The target was an anti-anti-sigma factor from Nonomuraea. Its binding site was a mostly helical surface, with a hydrophobic patch bordered by charged side chains.

Target sequence: MTNELGVSVTTYPRGVVIHLSGPLGAGAAQRLGEALAAVDERATPAVILDLEQVPACDVQGMGAIIAAMKHAARRDIRLIMAAAGPPVARAVERHGLTERAELRHSVREAVAELEG

Starting design, a 93-residue helical minibinder: SEELEEEIREQLEDIKSMAAQLAELIKVQENPERKRALREMYRAGKKFLRKYAETGEVDIEEFKRIIMGMHDVIYEFGPDELEEVERRLAEAQ

Here is the predicted structure of the unmutated complex.
């Protein structure tokens, strides 16, 4: 089954980085949900969503992010969004998520917080 | 003003897209309480679009409340359920 959103995972001692590539849209909730379901919260209390390679986010993509935030919260997993470009950042603000979301400028910054 | 017009267009498209999802969820929802919640958000979205058609203006805070309410009722469904709705939307055209 083929889709536009690429997902890859990098594991660190204190967290997991989920690297997203391509537009966040239809099908994103399933792809991101599968990636989060694979995370073992006993070993990894934090997840970083790497948004550097995400050039666009429509309303279904925002739904996928909201679903991911709810999924992580239910499991007491800290979810950090990193490296969001202007289109994604605007979508987050447009949908009123600024106060709910934990944002960082880069993946390196987010990872440093987990390891430091 | 071109940036403002684009932002309004994006807001309207967001509401229209989610209303289409709500319409499909309403068709398949058998729980009366959940069906009522879906219908309320569907109507809220349609009212927002009508208000824009009548006034030409968008209230940003109203948009945020409606879109978050729509997200809340839609994404109480699991990923498998939402995938099926997306499939139905593609078929219904």
């Amino acid at each position: 089954m083929t889709n536009e959103l690429g997902v890859s995972v990098t594991t660190y001692p204190r967290g997991v980085v989920i690297h997203l590539s391509g537009p966040l849209g239809a099908g994103a909730a399933q792809r991101l949900g599968e990636a989060l379901a694979a995370v073992d919260e006993r070993a990894t209390p934090a997840v970083i969503l790497d948004l550097e390679q995400v050039p666009a986010c429509d309303v279904q993509g925002m739904g996928a992010i909201i679903a991911a935030m709810k999924h992580a919260a239910r499991r007491d997993i800290r979810l950090i969004m990193a490296a969001a470009g202007p289109p994604v950042a605007r979508a987050v603000e447009r949908h009123g998520l600024t106060e709910r979301a934990e944002l960082r400028h880069s993946v390196r910054e987010a990872v440093a917080e987990l390891e430091g | 003003s071109e940036e403002l017009e684009e932002e309004i267009r994006e807001q309207l498209e967001d509401i229209k897209s989610m209303a289409a999802q709500l319409a499909e969820l309403i068709k398949v929802q058998e729980n009366p309480e959940r069906k009522r919640a879906l219908r309320e958000m569907y109507r809220a979205g349609k009212k927002f679009l009508r208000k824009y058609a009548e006034t030409g203006e968008v209230d940003i805070e109203e948009f945020k409340r409606i879109i978050m309410g729509m997200h809340d009722v839609i994404y109480e469904f699991g990923p498998d359920e939402l995938e099926e709705v997306e499939r139905r939307l593609a078929e219904a055209q």

Structures and outcomes here were all computed, so each verdict reflects a predicted interface and no measured affinity.

At the start, binder helix 1 lay against target Val59, Arg94 and His95, while helix 3 covered the patch around target Met62 and Ile66 and reached Lys70. Each mutant was built on and compared with the best design so far, called the template.

## Mutant 1: D14Q

D14Q was strongly disfavored by the calculation. On helix 1, Asp14 had touched target Val59, formed a salt bridge with Arg94 and hydrogen-bonded to His95. The mutant could not be placed reliably on the target. Glutamine is neutral and longer, so the site probably depended on aspartate's charge, its short reach, or both.

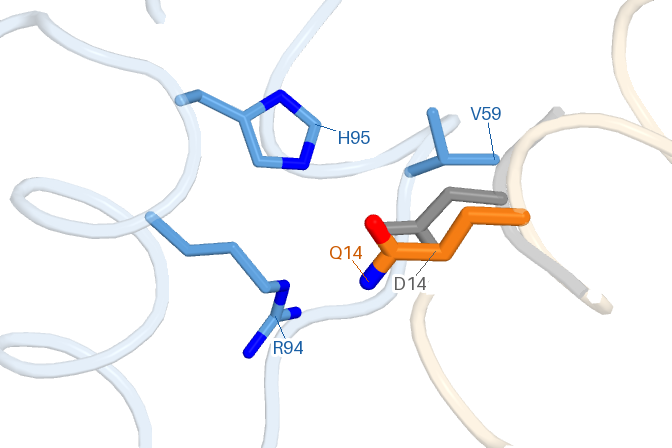
D14Q laid onto the template's pose, with the old side chain gray, the new one orange, and target Val59, Arg94 and His95 blue. These views use one predicted model apiece and draw its polar contacts as dashes; only those that persist from model to model count as bonds in the text.

## Mutant 2: I67T+H71T

I67T+H71T gave a large predicted loss. Both helix 3 residues had rested against target Val59 and His95, and binder His71 also contacted Met62 and Ile66 and hydrogen-bonded to His95. No dependable pose emerged. Two small polar threonines may have left the patch underfilled, though their effects could not be separated.

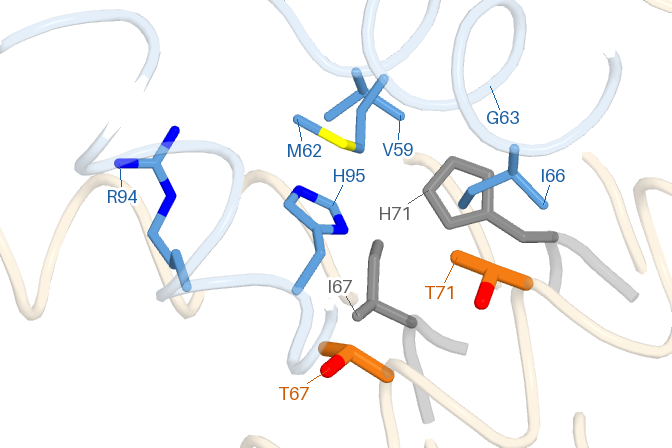
I67T+H71T beside target Val59, Met62, Gly63, Ile66, Arg94 and His95.

## Mutant 3: Q21L+L82Y

Q21L+L82Y was predicted to bind more tightly and became the template. On helix 4, Leu82 had made no consistent contact, whereas Tyr82 reached target Ala29 and Ala67, whose small side chains leave room for a ring. Position 21 on helix 1 only grazed target Gln60 before and after. Tyrosine was therefore the likelier contributor, although it was not tested alone.

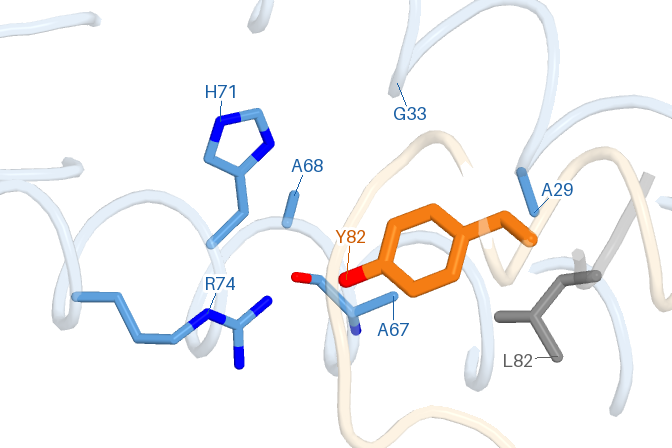
L82Y, with the old binder laid onto the new pose, near target residues including Ala29, Gly33, Ala67 and Ala68.

## Mutant 4: H71E

H71E was expected to be a much weaker binder. Binder His71 had nestled against target Met62, Ile66 and His95, hydrogen-bonding to the last, and with glutamate the binding mode became uncertain. Burying a negative charge beside hydrophobic side chains was plausibly too costly.

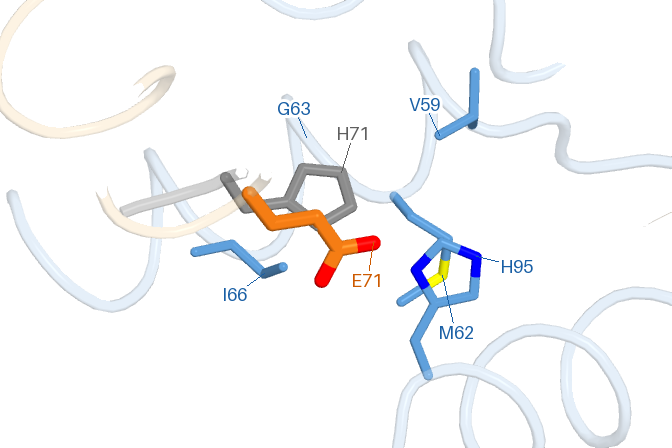
H71E superimposed on the template's pose, with target Val59, Met62, Gly63, Ile66 and His95.

## Mutant 5: Y82L+E91A

The calculation disfavored Y82L+E91A, both on helix 4. Restoring leucine removed the contacts with target Ala29 and Ala67, and the pose shifted. Position 91 had no lasting contact in either form, which again suggested that Tyr82 was useful.

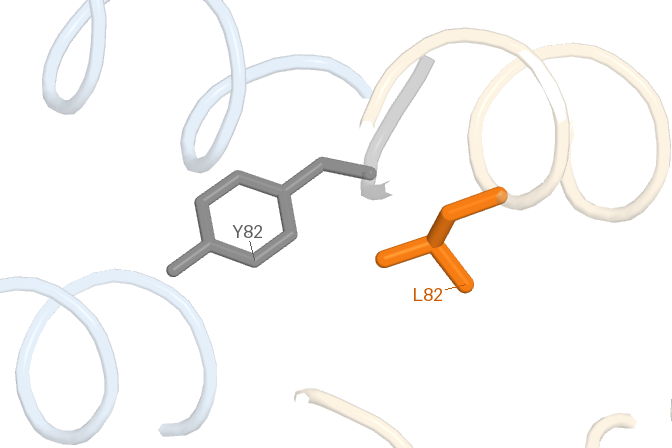
Y82L, with the old binder laid onto the new pose and no target residue near enough to draw.

## Mutant 6: F48I+Y75T

F48I+Y75T brought a predicted gain, and both mutations were carried forward. On helix 3, Tyr75 had leaned only on target Gly63. Thr75 kept that contact, added Ile66, Ala67 and Lys70, and hydrogen-bonded to Lys70, so its compact methyl and hydroxyl pairing seemed to suit this mixed surface. Position 48 on helix 2 stayed outside the interface, though an indirect effect was possible.

Elsewhere, binder Gln11 gained a hydrogen bond to the target Arg94 backbone, binder Asp14 settled against target His95, and binder Lys64 formed a salt bridge with target Glu93. Binder Phe63 lost contact with Arg94.

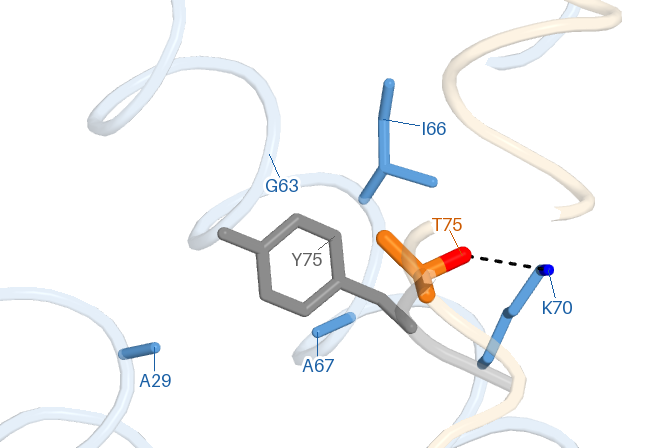
Y75T among target Ala29, Gly63, Ile66, Ala67 and Lys70.

## Mutant 7: E10Y

E10Y was predicted to bind more weakly. Glu10 on helix 1 had both lain against target Arg94 and paired with its charge. Tyrosine kept the packing but lost the salt bridge, suggesting that the charge mattered.

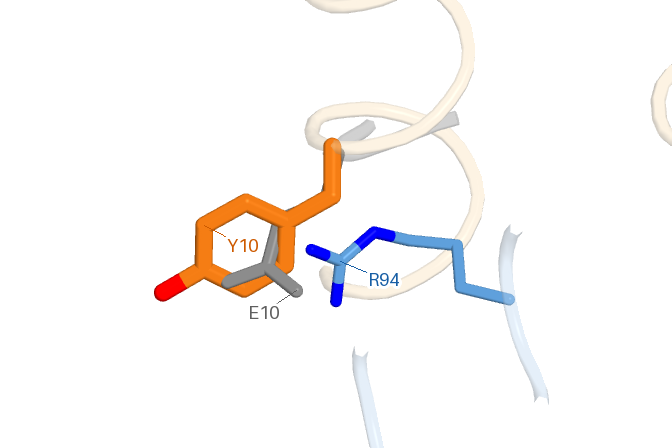
E10Y next to target Arg94.

## Mutant 8: H71N+Y82L

A large predicted loss followed H71N+Y82L. Asn71 still hydrogen-bonded to target His95, but its packing shrank to Ile66 alone, and Leu82 gave up target Ala29. Binder Gln11, Asp14 and Met68 also lost contacts, while binder Glu10 gained a salt bridge with target Arg90. Keeping the His95 hydrogen bond was apparently not enough, although either mutation could have driven the loss.

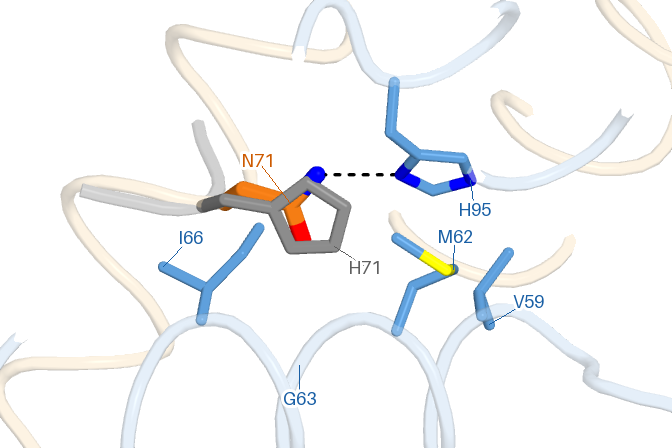
H71N facing target Val59, Met62, Gly63, Ile66 and His95.

## Mutant 9: E10M+E76L

E10M+E76L was expected to be a weaker binder. Met10 stayed against target Arg94 without the salt bridge. On helix 3, Glu76 had paired with target Lys70, which leucine merely brushed. Removing acidic partners from these basic residues was the likely cost, with each mutation's share unknown.

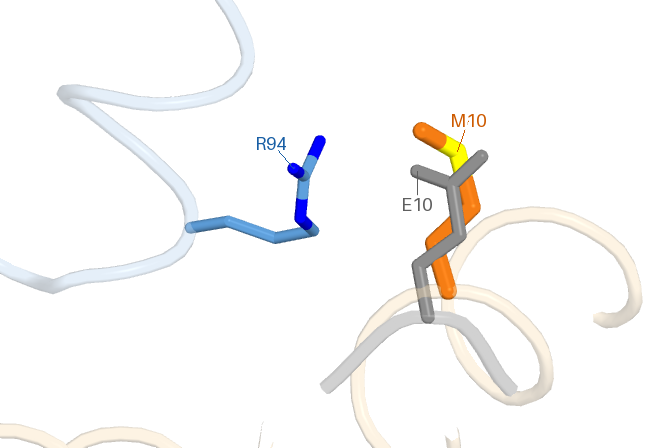
E10M alongside target Arg94.

## Mutant 10: A44V+H71Y

A44V+H71Y was disfavored by the calculation. Tyr71 kept the histidine's contacts, added target Val59 and Gly63, and hydrogen-bonded to the Val59 backbone. Position 44 on helix 2 remained off the interface. The contacts did not explain this result, and a longer contact list did not mean a better prediction.

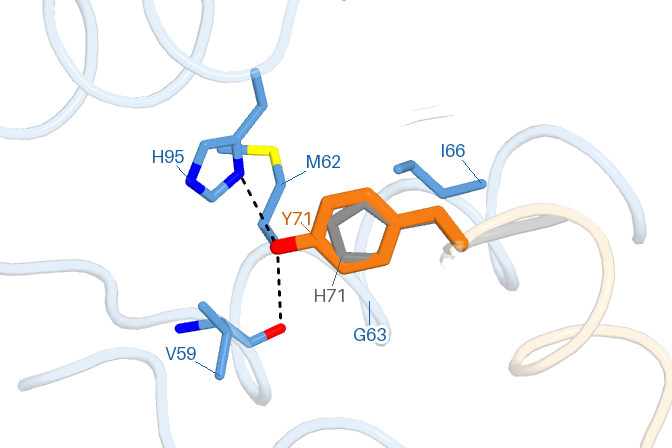
H71Y against target Val59, Met62, Gly63, Ile66 and His95.

## Mutant 11: K64E+T75N

K64E+T75N, both on helix 3, was predicted to bind far more weakly. Glu64 still touched target Gly96 but lost Glu93 and its salt bridge, and binder Glu7 now sat close to that same negative charge. Asn75 touched target Gly63 and hydrogen-bonded to its backbone, but lost Ile66, Ala67 and Lys70. Charge repulsion and poorer packing may both have contributed.

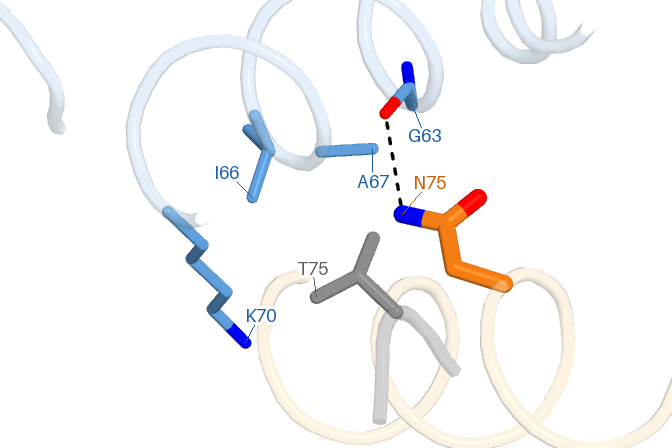
T75N near target Gly63, Ile66, Ala67 and Lys70.

## Mutant 12: D14R+D72K

The calculation heavily disfavored D14R+D72K. Asp14 had paired with target Arg94, and Asp72 on helix 3 with target Lys70 and Arg100. No trustworthy pose was found after the reversals, presumably because they presented positive charges to an already basic rim.

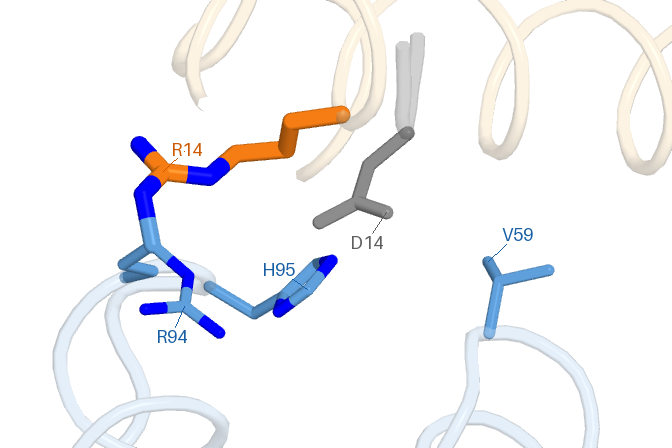
D14R with target Val59, Arg94 and His95.

## Mutant 13: I67V+E86D

I67V+E86D produced a large predicted loss. Val67 still touched target His95. On helix 4, Asp86 kept the hydrogen bond to the target Gly27 backbone and traded packing on Ala26 for a hydrogen bond to Gln60. Binder Gln11 lost its bond to the target Arg94 backbone. These modest changes did not clearly account for so large a drop.

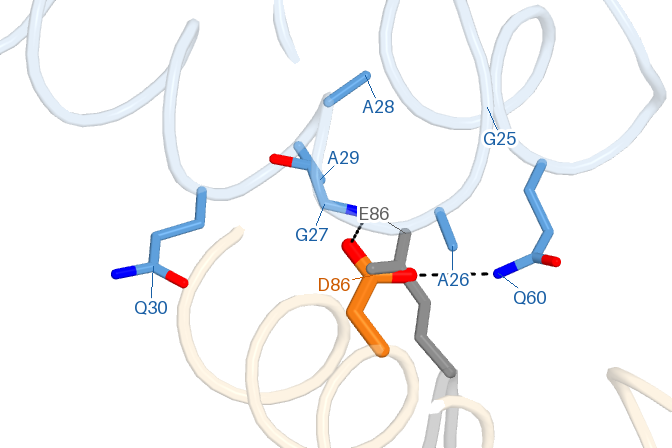
E86D beside target Gly25 through Gln30, and Gln60.

## Mutant 14: E10W+I67R

E10W+I67R was expected to be a far weaker binder. Glu10 had supplied a salt bridge to target Arg94 and Ile67 a nonpolar contact with target His95, but the mutant's placement was too uncertain to assign contacts. Tryptophan cannot replace that charge, and arginine probably fitted poorly in the isoleucine's space.

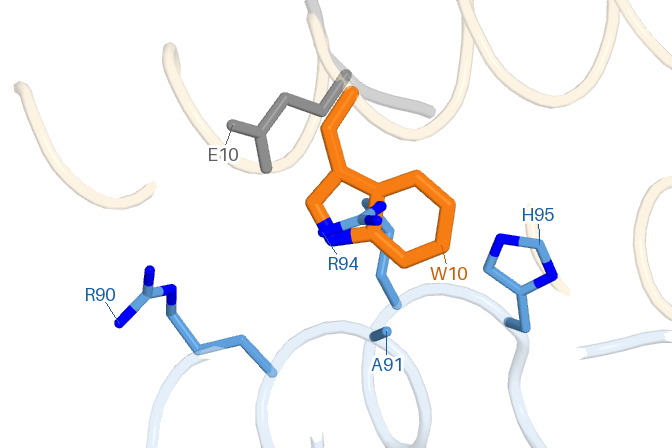
E10W overlaid on the template's pose, with target Arg90, Ala91, Arg94 and His95.

## Mutant 15: E7F

E7F was favored by the calculation and became the template. Glu7 on helix 1 had only skimmed target Arg90 and Arg94, whereas Phe7 lay against Glu93 and Arg94. The ring may have covered their aliphatic stems while removing an acid near Glu93. The gain came even though binder Lys64 lost its salt bridge to target Glu93 and binder Thr75 lost contact with target Gly63.

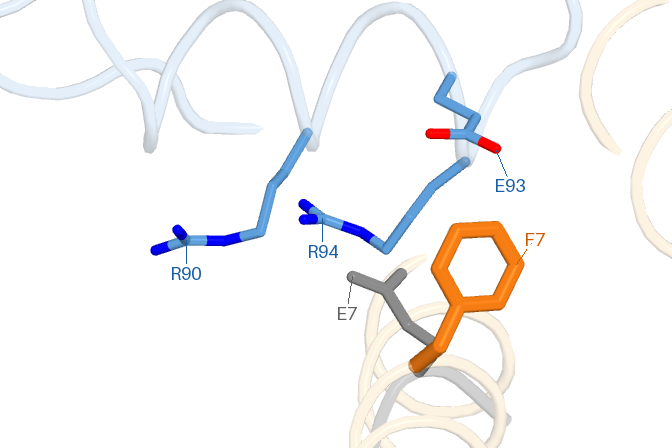
E7F by target Arg90, Glu93 and Arg94.

## Mutant 16: I67V

I67V alone was predicted to bind much more weakly. Both side chains touched target His95, so the contacts offered no explanation. Valine is one carbon smaller and may have loosened a snug fit. This mutation could also have been enough to explain mutant 13.

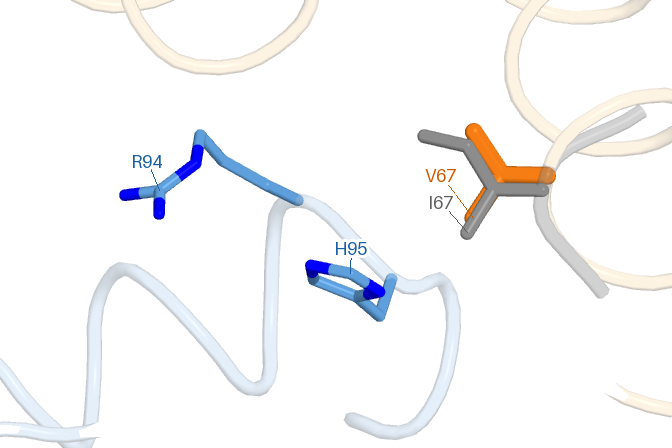
I67V close to target Arg94 and His95.

## The overall best design

The best design was mutant 15, carrying E7F+Q21L+F48I+Y75T+L82Y. The calculation strongly favored it over the start, and its interface was predicted with confidence.

Final sequence: SEELEEFIREQLEDIKSMAALLAELIKVQENPERKRALREMYRAGKKILRKYAETGEVDIEEFKRIIMGMHDVITEFGPDEYEEVERRLAEAQ

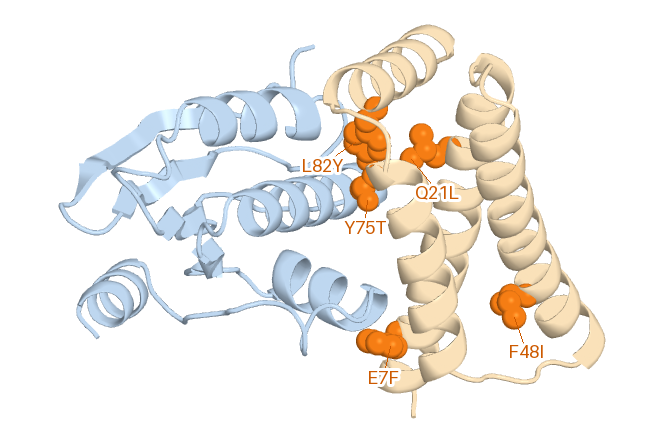
The final complex, with the target pale blue, the binder pale orange, and side chains that differ from the start as orange spheres.

The predictions favored a closely fitted center on binder helix 3, with Ile67 against target His95 and binder His71 hydrogen-bonding to it while touching Met62 and Ile66. On helix 1, they favored the acids Glu10 and Asp14 facing target Arg94. Binder Met68 on the hydrophobic patch and Asp72 opposite target Lys70 also formed part of the interface, though neither was tested alone.

Around that center, the preferred designs had an aromatic Phe7 over target Glu93 and Arg94, a compact Thr75 by target Ala67 and Lys70, and Tyr82 against target Ala29. Support for the last two came only from paired mutations. The predictions argued against neutralizing or reversing the acids facing the basic rim, and against every replacement tried for binder His71 or Ile67, even one as mild as isoleucine to valine.